# Tuning a minibinder against a Flavobacteriaceae GNAT family protein

A surface that mixes nonpolar patches with charged side chains asks two things of a binder. It must shield the nonpolar parts from water, and it must accommodate the charges, which are costly to bury without a partner. The largely helical site considered here, on a putative N-acetyltransferase of the GNAT family from Flavobacteriaceae, poses this problem.

The target sequence is: MEPLEFIRCTPADLDVLRDVSISTFSRAFETQNNPEDFAAYLRKAFGRNQLETEFRHPDMHFYFVRSEGDLVGYFKLNTGNAQTELREPKGMELERIYVLAGFQGRGMGARMLDWICGHARSAGKTYLWLGVWEHNPRAIAFYERQGFVTFGKHPYDIGNDRQWDWLMRLDLPASKGMAPDRGPASDNTT

The starting minibinder has 90 residues and meets the target with four strands and their neighbouring loops: NEIGSNRVRVVRFTALLPDARGESVPVTARAYLLLMPDEKMLIVRFRPSNLPGGEVYVSVRRVEEENVDLDEMRRLAVDYIRETMERLGL

Here is the predicted structure of the unmutated complex.
Amino acid sequence: MEPLEFIRCTPADLDVLRDVSISTFSRAFETQNNPEDFAAYLRKAFGRNQLETEFRHPDMHFYFVRSEGDLVGYFKLNTGNAQTELREPKGMELERIYVLAGFQGRGMGARMLDWICGHARSAGKTYLWLGVWEHNPRAIAFYERQGFVTFGKHPYDIGNDRQWDWLMRLDLPASKGMAPDRGPASDNTT
Amino acid sequence: NEIGSNRVRVVRFTALLPDARGESVPVTARAYLLLMPDEKMLIVRFRPSNLPGGEVYVSVRRVEEENVDLDEMRRLAVDYIRETMERLGL
Repeated sequence: MEPLEFIRCTPADLDVLRDVSISTFSRAFETQNNPEDFAAYLRKAFGRNQLETEFRHPDMHFYFVRSEGDLVGYFKLNTGNAQTELREPKGMELERIYVLAGFQGRGMGARMLDWICGHARSAGKTYLWLGVWEHNPRAIAFYERQGFVTFGKHPYDIGNDRQWDWLMRLDLPASKGMAPDRGPASDNTT
Repeated sequence: NEIGSNRVRVVRFTALLPDARGESVPVTARAYLLLMPDEKMLIVRFRPSNLPGGEVYVSVRRVEEENVDLDEMRRLAVDYIRETMERLGL
């Protein structure tokens, strides 16, 4: 299995991140909305000023995922008050996760989630959560296989069109390095 | 072919484009001209007919021309599809 490289995006990556975000969203989502609602969402979510603001936010983190130098995916993680719901200190939100066309169907999503879970544990988080569209049964089934459990439902709007997400979460047991101090020898994990 | 608001325009079309073997392939497409505060973007969502499963591809390009009517949108979109198919070996 080829290794994946997880790279935290920097301000120099803004144009690439913006282009790939619009491309993946347009591929997956556009066919479900009228053109003006679609355009309004893209303008709001992926405008240069919006992304620059998010890029500078200390609780919003964007990552590229590469395999053998090729961009295969990206994701956005939110913590603290940057989370769109709950905003609990111990939670981490997976707001966006995409595998690029040409790399789907290769288990990349599960591999990315495995890394994200480890990352969240290292940051002292006790759960990972996300929203998924209620009429996306394939994605819901995928998250259930990864151990996510539905805990709520939330509306979101694309222009004047109200849609609904299931809220799902995955509890993260504390790593040995993150456990309360019981003695130095108990922290010999990586 | 469709026309949107002043902030977004949409055109739908089918074009014949060469595949990796040089054979003419019908490609169905929908192109969006999106007016951002600082730039114009042409987003082209297309489906080459020669691929199994009806796979969809997207090209996102910045447009520098000041006036882009529907004919120019279609012409640019066809160019972007061709470039993307060549780059991906489709």

All structures and changes in binding described here are computed from predicted interfaces, and none is measured. Each trial makes one mutation in the parent sequence, meaning the best design so far, and is judged against it.

Trial 1. M36→I alters a residue on the binder's second strand that rests against target R43. The variant ranks lower, and the parent sequence stays. No reliable bound arrangement emerges, so the new contacts are unknown. Isoleucine is shorter than methionine and branches near the backbone, so it may be unable to follow the surface as the flexible methionine does.

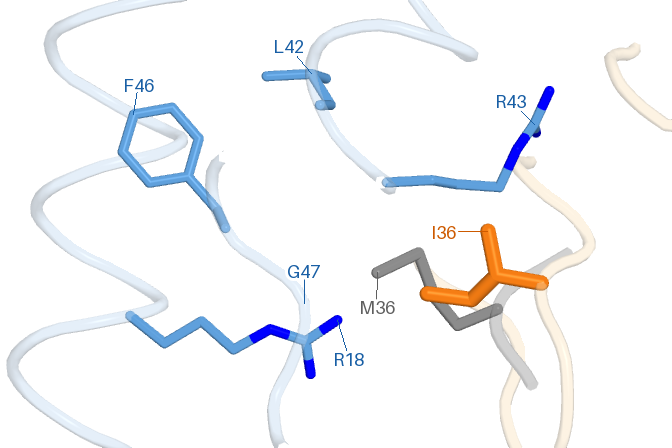
The binder's M36→I mutation is shown near target L42, R43 and F46, with the old side chain gray, the new one orange and target residues blue. Each close-up shows one of several predicted models, with close polar atoms joined by dashes; a bond that most other predictions lack is treated as absent in the text.

Trial 2. S5→P replaces a binder loop serine that touches target E36 and hydrogen bonds to it through both side chain and backbone. The mutation is expected to enhance affinity and is carried forward. The backbone at position 5 now bonds to target R43. Binder N6, V8 and E55 gain contacts with target E36, P35 and R27 respectively, while binder R45 and R62 lose salt bridges to target E30 and D15. Such scattered changes suggest that the binder settles differently, and the benefit may owe more to that shift than to the proline ring itself.

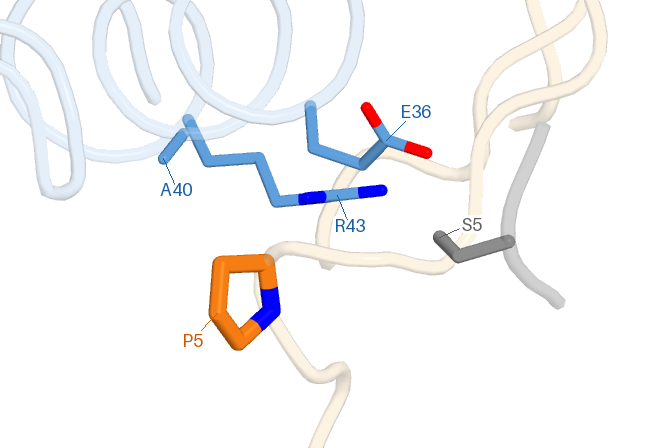
S5→P is shown near target E36, A40 and R43, with the old binder laid onto the new pose.

Trial 3. R7→E reverses a charge in the same binder loop, at a residue whose backbone hydrogen bonds to target R43. This variant is predicted to bind more tightly and becomes the parent sequence. The backbone bond persists, binder I43 meets target F38, and the recently gained N6 and E55 contacts disappear. The likely reason is electrostatic: an acid is a better neighbour for target R43 than another arginine, even without a salt bridge.

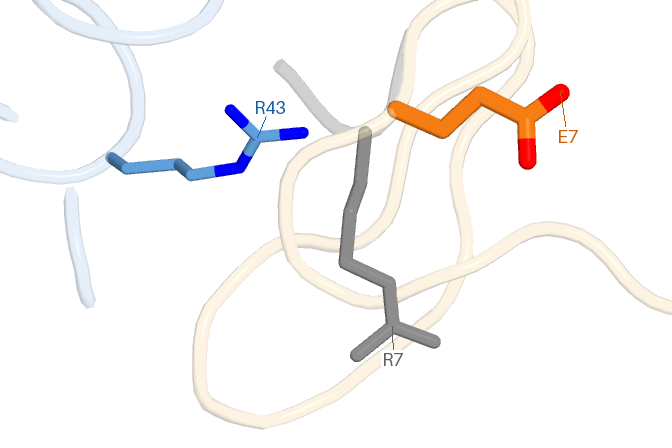
The binder's R7→E mutation appears beside target R43.

Trial 4. R62→W changes an arginine on the binder's fourth strand that forms a salt bridge with target D19 but also lies near the positive charge of target R18. The mutation is predicted to weaken binding greatly and is dropped. The variant has no dependable placement on the target, which leaves the cause uncertain. A bulky, rigid ring may simply fit poorly among these charged side chains.

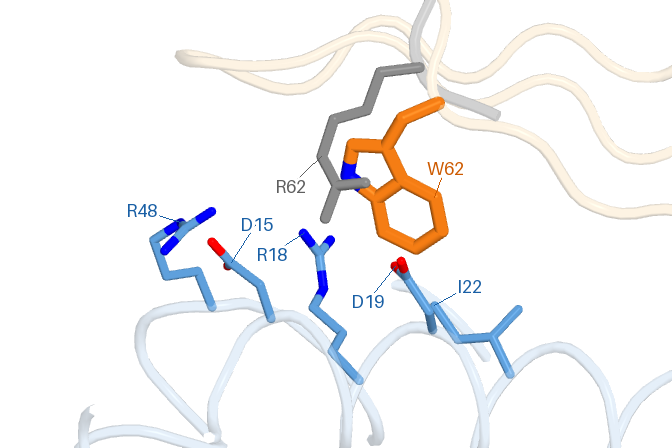
R62→W is drawn with target D15, R18, D19, I22 and R48.

Trial 5. P37→D puts an acid in place of a binder loop proline that lies against target R43 and G47. The design ranks higher, so the mutation is kept. D37 forms a salt bridge with target R18, touches G47 and R48, and hydrogen bonds to the backbone of R48. Its binder neighbour D38 gives up salt bridges to R18 and R48, and binder M36 takes over from M41 against target I22. Position 37 is probably a better place for an acid, since it can engage both a charge and the target backbone.

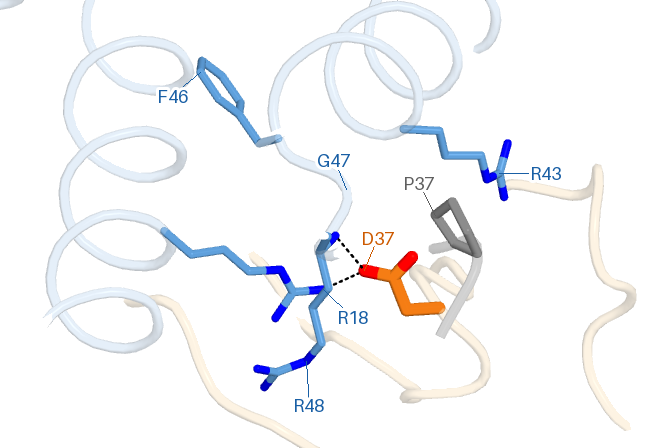
P37→D is shown among target R18, R43, G47 and R48.

Trial 6. Y32→R exchanges a tyrosine on the binder's second strand that sits against target P35 and F38. The change is expected to reduce affinity and is not retained. Arginine still reaches F38 and hydrogen bonds to the backbone of target T31, but the P35 contact is gone. Salt bridges regained by binder R45 and R62 do not make up the difference, which suggests that this nonpolar patch is better covered by an aromatic ring.

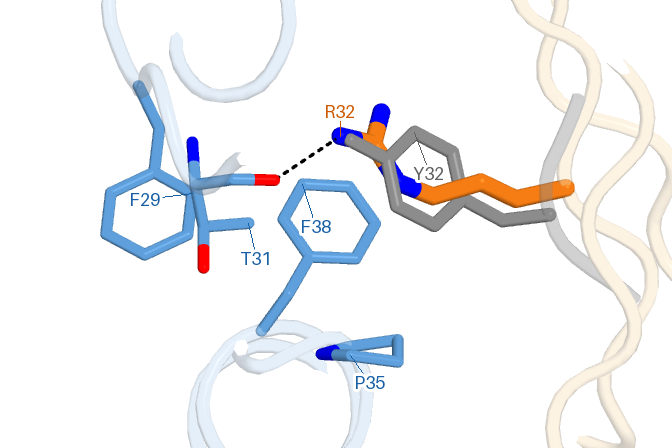
Y32→R appears with target F29, T31, P35 and F38.

Trial 7. V60→Y enlarges a residue on the binder's fourth strand that contacts target I22 and S23. Predicted affinity is about the same, and the parent sequence keeps valine. Tyrosine touches I22 and hydrogen bonds to target D19 but leaves S23, while binder M36 and I43 lose contact with target R43 and I22 respectively. The gains and losses plausibly cancel.

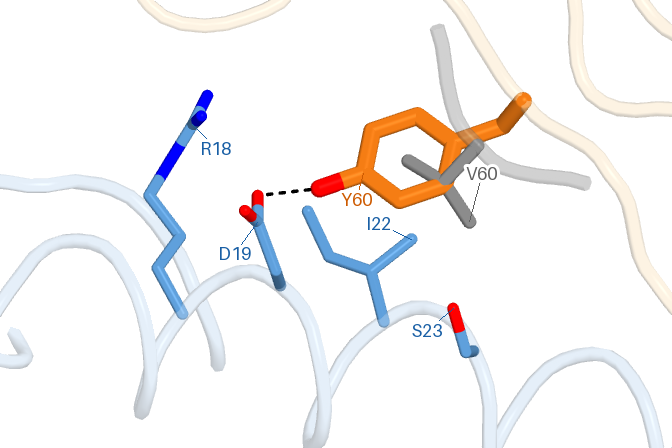
V60→Y is drawn beside target R18, D19, I22 and S23.

Trial 8. E39→N neutralizes an acid on the binder's third strand that forms salt bridges with target R18 and R48. The variant ranks about level with the parent sequence and is not adopted. Asparagine hydrogen bonds to R18, with small shifts in packing nearby. That bond, together with the charge still supplied by binder D37, may be enough for these arginines.

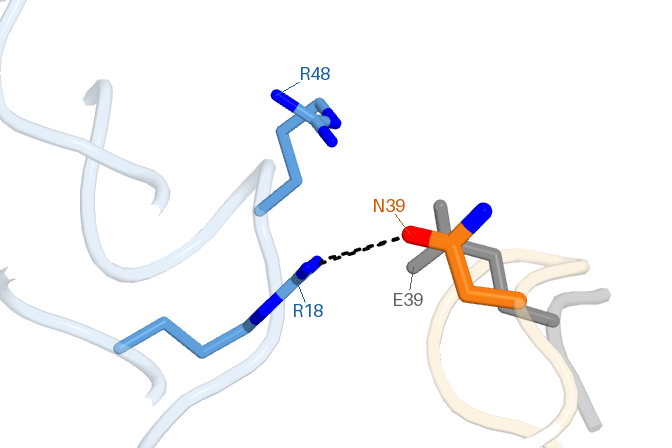
E39→N is shown with target R18 and R48.

Trial 9. R45→P replaces an arginine on the binder's third strand that hydrogen bonds to the backbone of target S26 and R27. Modelled binding hardly moves, and arginine stays. Proline only grazes S26, but binder R47 gains a salt bridge to target E30, which binder V56 now touches too. These contacts may offset the lost hydrogen bonds.

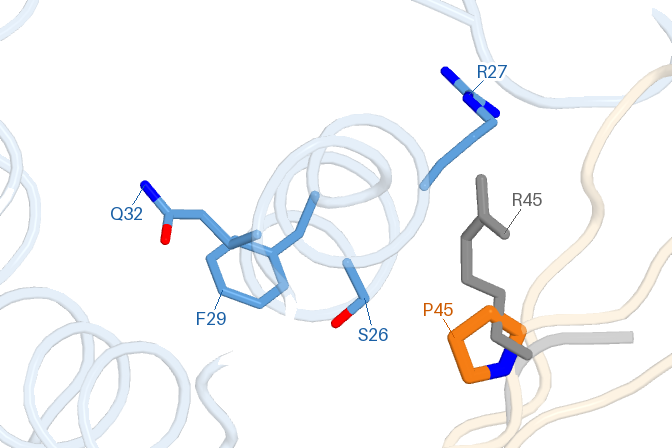
R45→P appears near target S26, R27, F29 and Q32.

Trial 10. N6→G removes a binder loop side chain at a position that only brushes target R43. No real change in affinity is predicted, and the parent sequence stands. Glycine makes the same marginal contact, so the asparagine side chain probably contributes little.

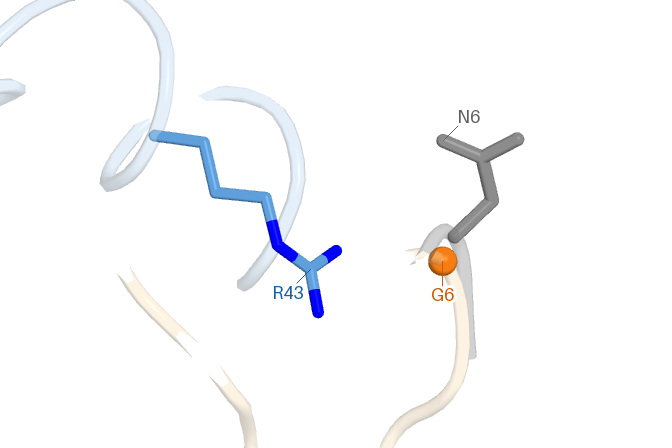
N6→G is drawn next to target R43.

Trial 11. R30→T shortens a residue on the binder's second strand that has no consistent target contact in the parent sequence. The two designs rank about equally, and R30 remains. Threonine finds no lasting partner either. The salt bridge from R30 to target E30 in the starting design has already lapsed, so there appears to be little to lose.

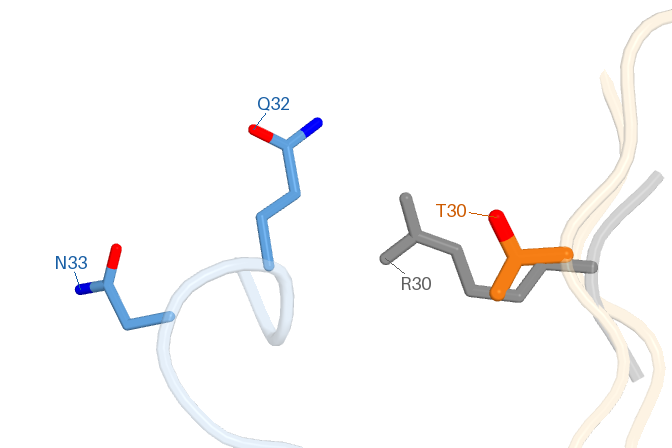
R30→T is shown with target Q32 and N33.

Trial 12. N6→R returns to the binder asparagine at the edge of target R43, this time adding a positive charge. Expected affinity is essentially unchanged, and the mutation is set aside. Arginine also makes only glancing contact. Since glycine and arginine are both tolerated, this side chain probably lies largely outside the interface.

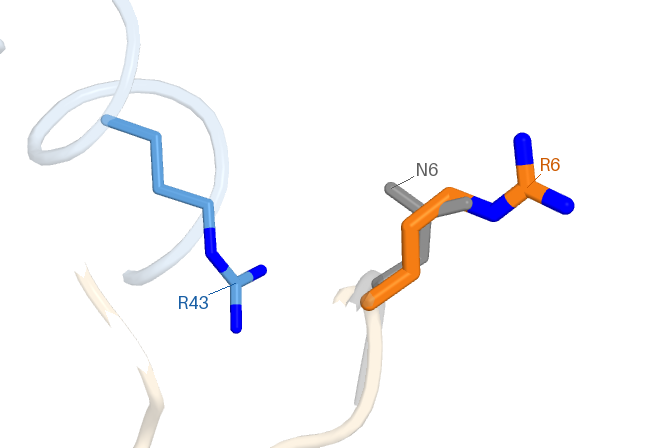
N6→R appears alongside target R43.

Trial 13. P5→S restores the starting residue where the binder backbone hydrogen bonds to target R43. The variant is predicted to bind about as tightly as the parent sequence, which retains proline. Serine keeps the R43 bond and does not recover its contacts with target E36. With E7 and D37 present, the loop apparently holds this arrangement without proline, a reminder that a mutation's value can depend on its background.

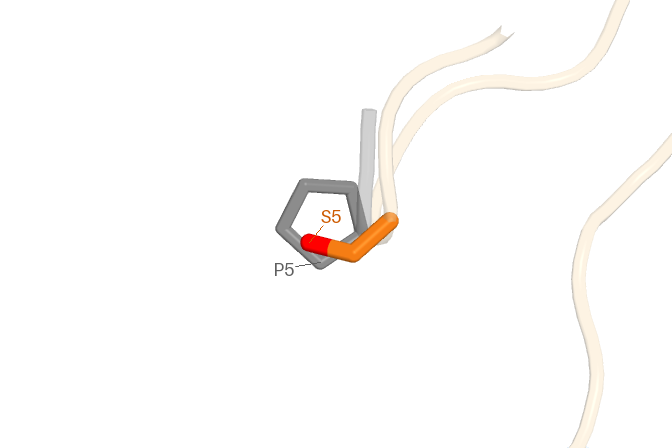
P5→S is shown with no target residue close enough to be drawn.

Trial 14. L35→E introduces an acid on the binder's second strand, at another backbone hydrogen bond to target R43. The ranking is much the same, so leucine stays. The bond survives, and binder R45 gains one to the backbone of target F29. A contact made by the main chain is probably fairly indifferent to this side chain swap.

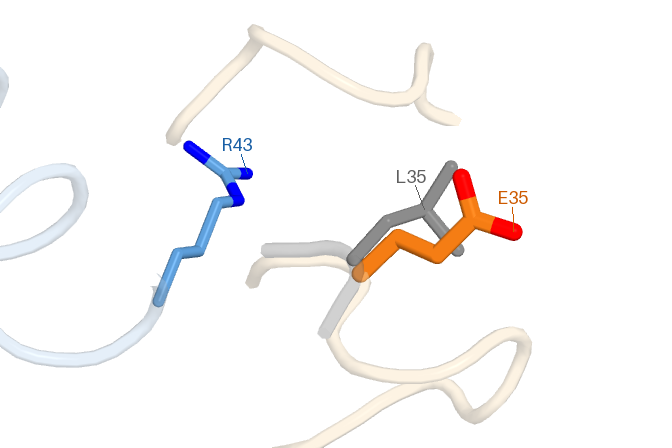
L35→E is drawn with target R43.

Trial 15. E7→D shortens the binder loop acid whose backbone bonds to target R43. Predicted binding holds steady, and glutamate is retained. Aspartate preserves both the bond and the charge, supporting the inference that charge matters more here than reach.

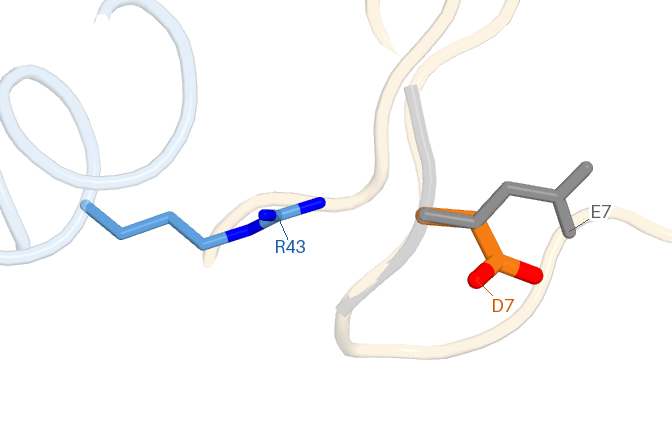
E7→D is shown beside target R43.

The best design overall carries S5→P/R7→E/P37→D. It ranks far higher than the start, and its interface is predicted with confidence. Its sequence is: NEIGPNEVRVVRFTALLPDARGESVPVTARAYLLLMDDEKMLIVRFRPSNLPGGEVYVSVRRVEEENVDLDEMRRLAVDYIRETMERLGL

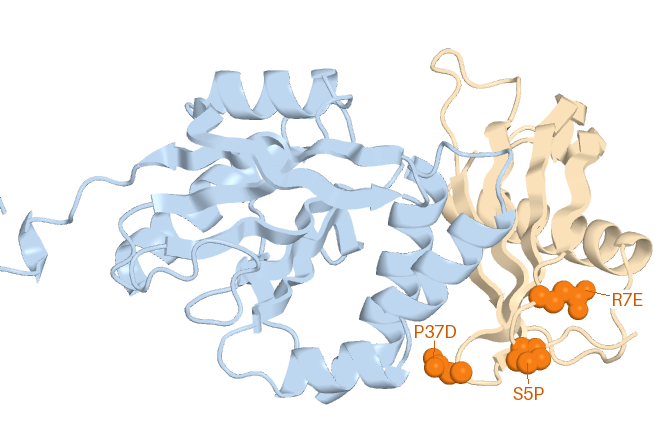
The whole final complex is shown with the target pale blue, the binder pale orange and the side chains of S5→P/R7→E/P37→D as orange spheres.

The predictions favor a binder with well-fitted nonpolar contacts and acids near the target's arginines. Binder position 36 suits a long, flexible methionine, which in the final design touches target I22, L42, R43 and F46. Position 32 suits an aromatic ring against target P35 and F38. Binder V8, V10, L34, I43, V56, V58 and V60 extend the packing, although of these only V60 is varied.

Acids are favored at binder position 37, facing target R18 and R48, and at position 7, near target R43, where glutamate and aspartate serve about equally. R43 is also held by the binder backbone at positions 5, 7 and 35, with proline a favorable but apparently dispensable choice at 5. Binder positions 6, 30, 35, 39, 45 and 60 tolerate the substitutions tried without predicted gain. The predictions argue against branched isoleucine at 36, arginine at 32 and, most strongly, bulky tryptophan in place of the arginine at 62.